Biochemist: How does a nanobody grip a site that mixes small hydrophobic side chains, charges and exposed backbone across helix, strand and loop? The target is a winged helix-turn-helix transcriptional regulator from Hyphomicrobiales.

Target sequence: MAGQLNALAHPARLEILRHLSAAGCCCCKDVVETLDLAQSTVSQHLKILVAAGLVRYAPDRQRSRYEIDRRAVANLARSVTGFLDGCCAGGPCGSP

Starting nanobody: QVQLQESGGGSVQPGGSLTLSCAASGYTEDIFAYGWFRQAPGKENEGVAAIVVINGSTTYADSVKGRFTISRDNAKDTVYLRMNSLKPEDTAIYYCASELLDGGEDGGFDYWGQGTQVTVSS

Folding the sequences together gives this model.
């Protein structure tokens, strides 16, 4: 959970993830053309997301492709919601 | 400057098994991922499997799912492709490739091996 939240804690990575969600799967060049970021920066952001398990990495005709891991993102959302709900579940001080 | 050397190719009957190895040497500390590719005569190059070094996650082409397994040795410089239930359509030259942490900007893999032949025939 914490490592995946850390991977999301960057504006560019949030935008990359949003783009991958809409497009299905992309190579690094497709992302660069859509975002106002240097190609080397986009490649590094994609690898950070892959290392965190939020983006899948696959070979395709001598190229690498990146795809949002929808199950991993859904699992993270449930974990974060559950954690924060647990933090909010306590009653006022002195309540049994 | 990474060198990749495939081995383990050969001839096998349909339903047989082979394991390919890819030995990496040179500046291997910067490798992000390894891939296996194959090219049959008269066909385009096809991605077969990939493994990400830091977290061990794997992906497979649909045509090989459940039959092939990519793995990496804990010594970090050798990648394997275990091929089970081989079919004649698996006949191809198999290539190992690597993508560096600071590479893949063109969407391609940075280093390639010379290839090893796998032939599946009765």
């Amino acid at each position: 959970m914490a490592g995946q939240l850390n991977a999301l804690a960057h504006p560019a990575r949030l935008e990359i993830l949003r783009h991958l969600s809409a497009a299905g799967c992309c190579c690094c060049k497709d992302v660069v053309e859509t975002l106002d970021l240097a190609q080397s920066t986009v490649s590094q952001h994609l690898k950070i997301l892959v290392a965190a398990g939020l983006v899948r990495y696959a070979p395709d005709r001598q190229r690498s492709r990146y795809e949002i891991d929808r199950r991993a993102v859904a699992n993270l959302a449930r974990s974060v919601t559950g954690f924060l709900d647990g933090c909010c579940a306590g009653g006022p001080c002195g309540s049994p | 400057q990474v060198q990749l050397q495939e081995s383990g190719g050969g001839s096998v009957q349909p339903g047989g098994s082979l394991t390919l190895s890819c030995a990496a040497s040179g500046y291997t500390e910067d490798i992000f991922a390894y891939g296996w590719f194959r090219q049959a005569p008269g066909k385009e190059n096809e991605g077969v499997a990939a493994i990400v070094v830091i977290n061990g996650s794997t992906t497979y082409a649909d045509s090989v799912k459940g039959r092939f397994t990519i793995s990496r040795d804990n010594a970090k410089d050798t990648v394997y492709l275990r091929m089970n239930s081989l079919k004649p359509e698996d006949t191809a030259i198999y290539y190992c490739a690597s993508e560096l942490l600071d590479g893949g900007e063109d969407g391609g893999f940075d280093y390639w091996g010379q290839g090893t032949q796998v032939t599946v025939s009765s």

Structural biologist: All structures and outcomes here are computed, not measured. Numbering runs sequentially along each chain, without an antibody scheme. Every replacement is in the nanobody, and each candidate is compared with the current lead, initially the starting design.

Biochemist: What about Asn55Asp in CDR2?

Structural biologist: Asn55 hydrogen-bonds to the backbone of target Val50 and Ala51. The replacement is predicted to be damaging, and no reliable pose emerges. Aspartate probably cannot stand in for the amide as a donor to backbone carbonyls.

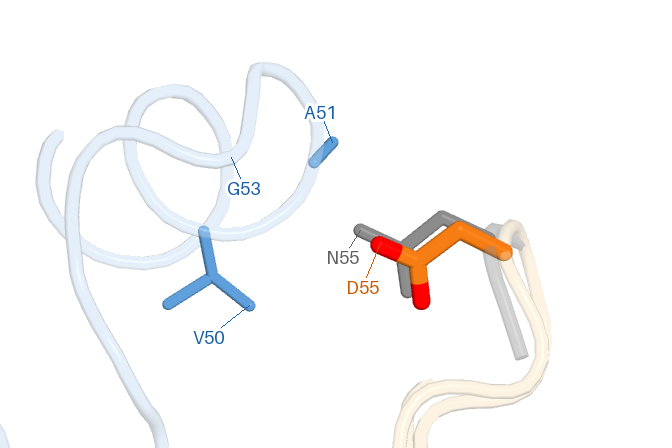
Asn55Asp near target Val50, Ala51 and Gly53, with the old side chain gray, the new one orange and target residues blue. Dashes in these pictures mark polar contacts in a single prediction; the text follows the consensus of the predictions, so the two can differ.

Biochemist: And Phe32Leu in CDR1?

Structural biologist: Phe32 rests against target Lys47, Val50 and Tyr57. Leucine is predicted to be severely damaging. Placement becomes uncertain, suggesting that hydrophobicity alone cannot replace the broad, flat ring.

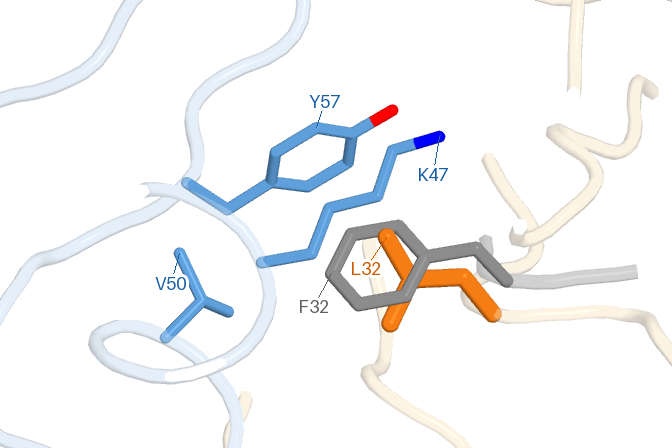
Phe32Leu with target Lys47, Val50 and Tyr57.

Biochemist: Phe32Glu, Thr59Leu and Leu101Trp together?

Structural biologist: Besides Phe32, this alters Thr59, which bonds to target Tyr57's backbone and touches Ala58, and CDR3's Leu101, which grazes target Lys47. The set is predicted to be very damaging, without a dependable pose. Losing the ring could suffice, but the effects cannot be separated.

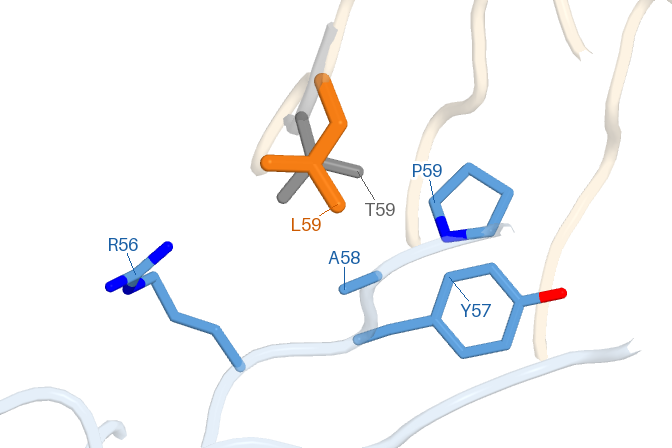
Thr59Leu with target Arg56, Tyr57, Ala58 and Pro59.

Biochemist: Ile54Pro?

Structural biologist: Ile54, in CDR2, leans on target Ala51. Proline is predicted to be tolerated, with essentially no change, and the lead stays. It only brushes Ala51, so that contact seems dispensable.

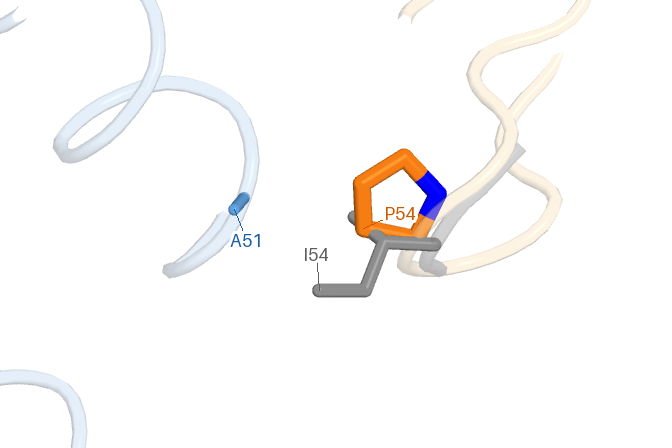
Ile54Pro beside target Ala51.

Biochemist: How about Ala50Pro, Leu100Gln and Gly107Glu?

Structural biologist: Ala50 meets target Tyr57 and Pro59, Leu100 skims target Lys47, and Gly107 pairs backbones with target Ser64. This candidate is predicted to be damaging. Glu107 gains a salt bridge to target Arg63, but the Ser64 pairing disappears, as do binder Gly103's bonds to target Ser43 and Lys47. CDR3 may be shifting unfavorably.

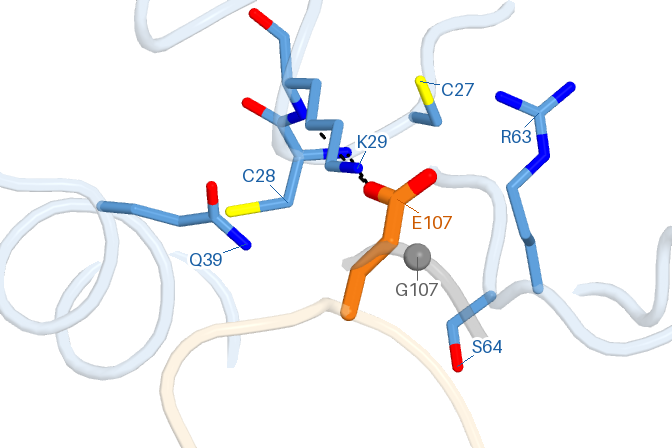
Gly107Glu with target Cys27, Cys28, Lys29, Gln39, Arg63 and Ser64.

Biochemist: Val52Leu?

Structural biologist: Val52 nestles against target Val50 and Tyr57. The extra carbon is predicted to be damaging. Leucine keeps only Tyr57, and binder neighbors Ala50, Ile54 and Asn55 lose contacts, as though it pries CDR2 away.

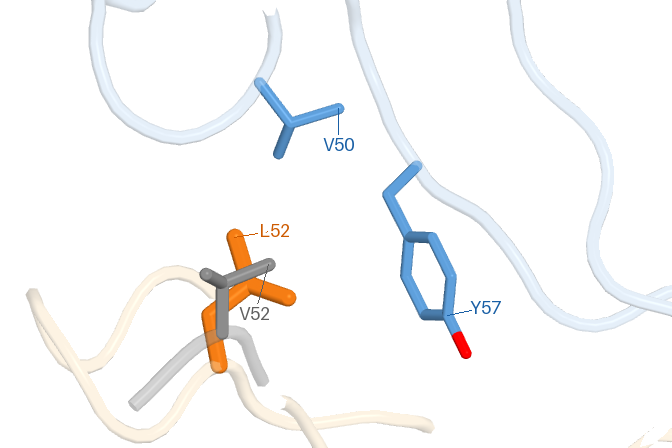
Val52Leu with target Val50 and Tyr57.

Biochemist: What of Ala33Ile, Thr59Val and Phe109Ile?

Structural biologist: All three original residues touch target Tyr57, and Phe109 also reaches target Pro59, Arg63 and Ser64. Together they are predicted to be damaging, leaving the pose unresolved. Crowding at position 33 or loss of threonine's hydroxyl might contribute.

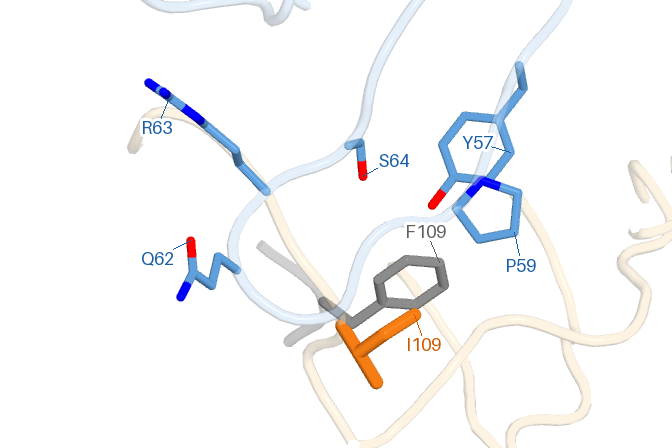
Phe109Ile with target Tyr57, Pro59, Gln62, Arg63 and Ser64.

Biochemist: Val52Leu with Asn55Leu and Glu99Lys?

Structural biologist: Alongside those CDR2 contacts, this changes CDR3's Glu99, which forms a salt bridge with target Lys47 and hydrogen-bonds to target Tyr57 and Ser64. The combination is predicted to be highly damaging. No trustworthy pose remains; lysine facing lysine plausibly compounds the CDR2 disruption.

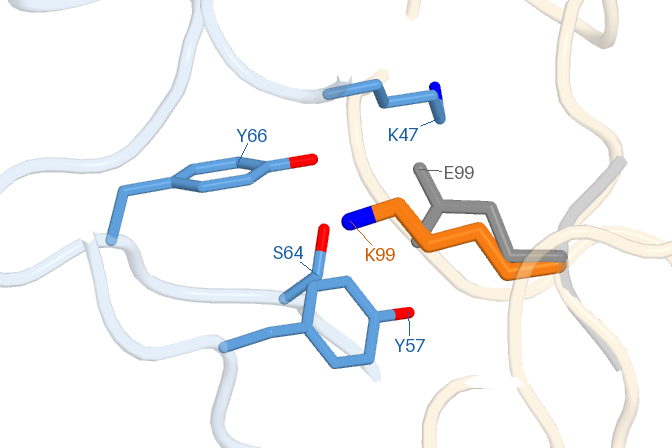
Glu99Lys, laid onto the earlier design's pose, with target Lys47, Tyr57, Ser64 and Tyr66.

Biochemist: Asn55Ile, Leu100Phe and Phe109Ile?

Structural biologist: Asn55 holds the target helix's backbone, Leu100 hardly reaches target Lys47, and Phe109 covers target Tyr57 and the adjoining loop. The trio is predicted to be damaging. Ile55 touches target Ala51 without hydrogen bonding, while Phe100 and Ile109 make only faint contact. The missing amide is a likely contributor.

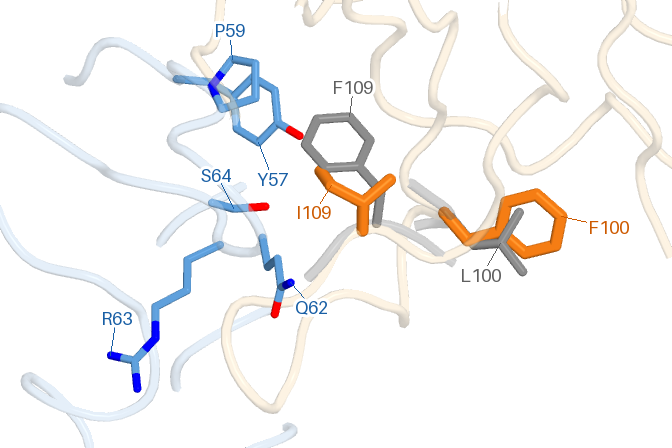
Phe109Ile and Leu100Phe, shown with target Tyr57, Pro59, Gln62, Arg63 and Ser64.

Biochemist: Asp106Glu in CDR3?

Structural biologist: Asp106 lightly touches target Gln39 and Arg63. Lengthening it is predicted to be tolerated, with no real gain, so it is not retained. Glu106 bonds to Arg63 through its own backbone, suggesting side-chain length matters little.

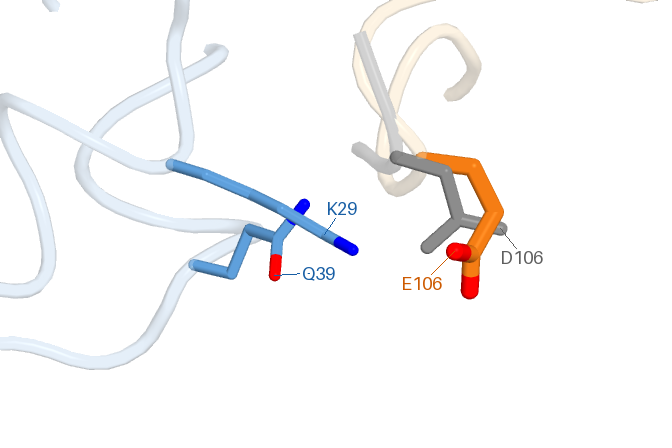
Asp106Glu with target Lys29 and Gln39.

Biochemist: Leu101Trp, Asp102Thr and Phe109Ile?

Structural biologist: Leu101 grazes target Lys47, Asp102 has no persistent partner, and Phe109 lies across target Tyr57 and the loop. This set is predicted to be advantageous and becomes the current lead. Trp101 settles against Lys47, Thr102 stays free, and Ile109 makes only light contact. The indole may benefit from lysine's hydrocarbon stem, though no replacement is isolated.

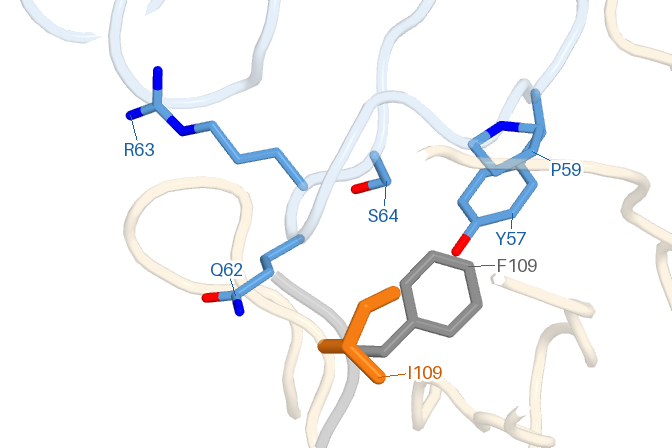
Phe109Ile beside target Tyr57, Pro59, Gln62, Arg63 and Ser64.

Biochemist: Ile54Trp?

Structural biologist: Ile54 still contacts target Ala51. Here tryptophan is predicted to be damaging. It also meets Ala51, and binder Glu99 gains a bond to target Tyr66, so the contacts don't explain the decline.

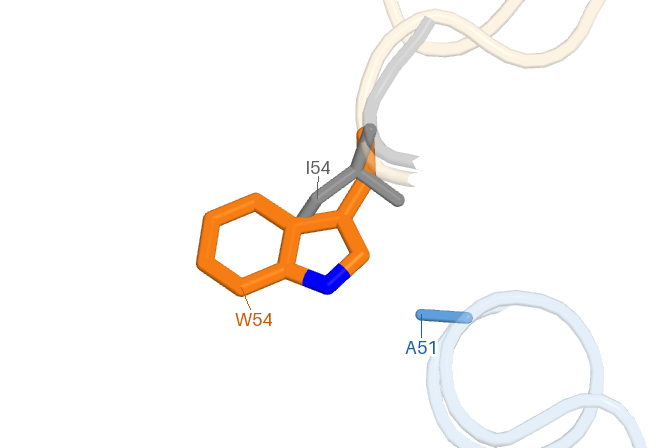
Ile54Trp beside target Ala51.

Biochemist: Thr28Ile, Ile54Thr and Gly107Asp?

Structural biologist: Thr28, in CDR1, has no steady contact; Ile54 meets target Ala51, and Gly107 pairs with target Ser64. These are predicted to be advantageous, and all enter the current lead. Ile28 remains free, Thr54 eases off Ala51, and Asp107 preserves the backbone pairing. Binder Trp101 now reaches target Ile48 and Ala51, perhaps explaining the shared gain.

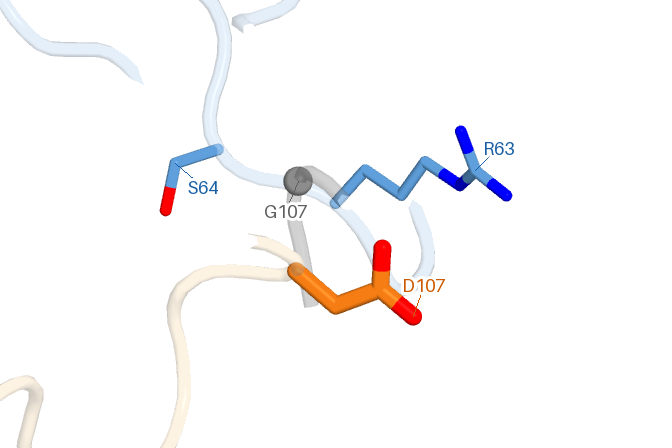
Gly107Asp with target Arg63 and Ser64.

Biochemist: Phe32Tyr, Asn55Ser and Ile109Val?

Structural biologist: Phe32 sits among target Lys47, Val50 and Tyr57, Asn55 bonds to the target helix, and Ile109 brushes target Tyr57. Though conservative, the replacements are predicted to be severely damaging, with no credible pose. An added hydroxyl may not fit, or serine may be too short.

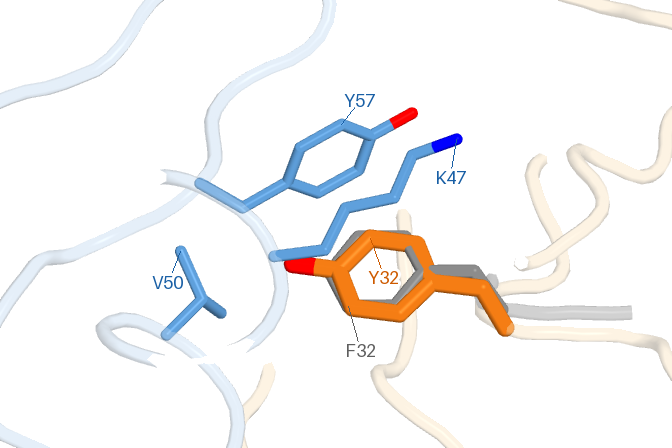
Phe32Tyr with target Lys47, Val50 and Tyr57.

Biochemist: Thr59Tyr in CDR2?

Structural biologist: Thr59 bonds to target Tyr57's backbone and touches Ala58. Tyrosine is predicted to be advantageous and joins the current lead. It gives up that bond but lies against target Ala58 and Pro59. Aromatic rings pair well with proline, which probably outweighs the loss.

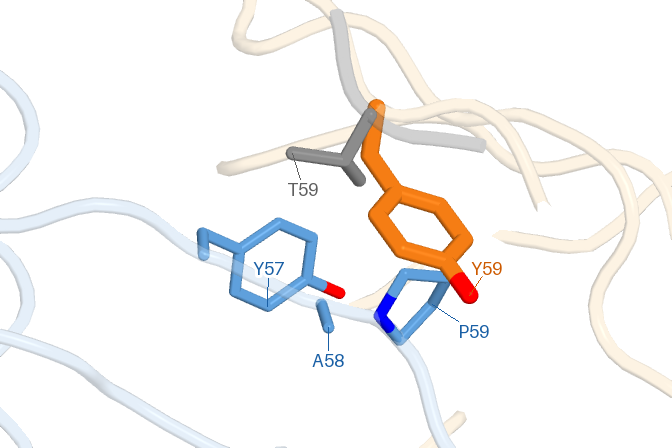
Thr59Tyr with target Tyr57, Ala58 and Pro59.

Biochemist: Asn55Ile, Tyr59Ser and Glu99Asp?

Structural biologist: Asn55 bonds to the target helix, Tyr59 covers target Ala58 and Pro59, and Glu99 links target Lys47, Tyr57 and Ser64. The candidate is predicted to be strongly damaging. Asp99 keeps those polar links and Ser59 restores the Tyr57 backbone bond, but Asn55's bonds and the ring against Pro59 vanish, likely costing more.

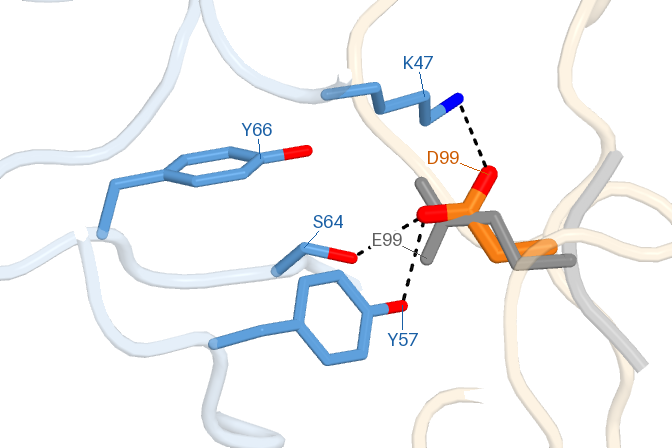
Glu99Asp with target Lys47, Tyr57, Ser64 and Tyr66.

Biochemist: Which design stands best overall?

Structural biologist: The one carrying Thr28Ile, Ile54Thr, Thr59Tyr, Leu101Trp, Asp102Thr, Gly107Asp and Phe109Ile. It is predicted to be far better than the start, with a confidently modelled interface.

Final nanobody: QVQLQESGGGSVQPGGSLTLSCAASGYIEDIFAYGWFRQAPGKENEGVAAIVVTNGSTYYADSVKGRFTISRDNAKDTVYLRMNSLKPEDTAIYYCASELWTGGEDDGIDYWGQGTQVTVSS

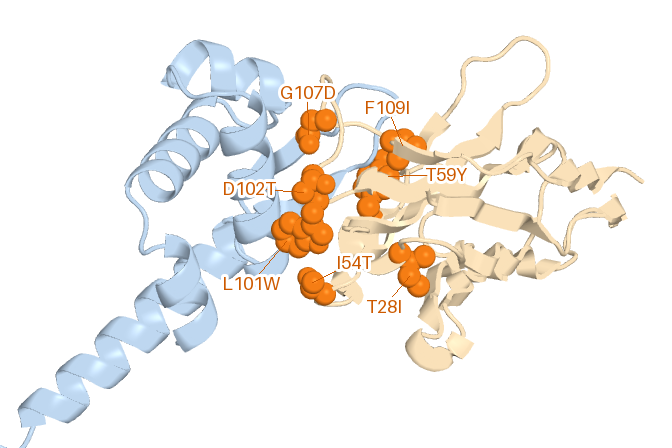
The final complex, with the target pale blue, the binder pale orange and side chains differing from the start as orange spheres.

Biochemist: So what does this target want?

Structural biologist: Around target Lys47, Val50 and Tyr57, the predictions favor binder Phe32, compact Val52 and acidic Glu99, with small alanines at 33 and 50. They favor Asn55's amide against the helix backbone and Tyr59's ring against target Pro59.

With less certainty, since they arrive in combinations, they favor Trp101 over target Lys47, Ile48 and Ala51, and Asp107, which in the final model pairs with target Ser64, bonds to Ser43 and Tyr66, and bridges to Lys47.

They argue against replacing binder Phe32 or Asn55, enlarging Val52, putting tryptophan at 54 and, more tentatively, placing a positive charge at 99.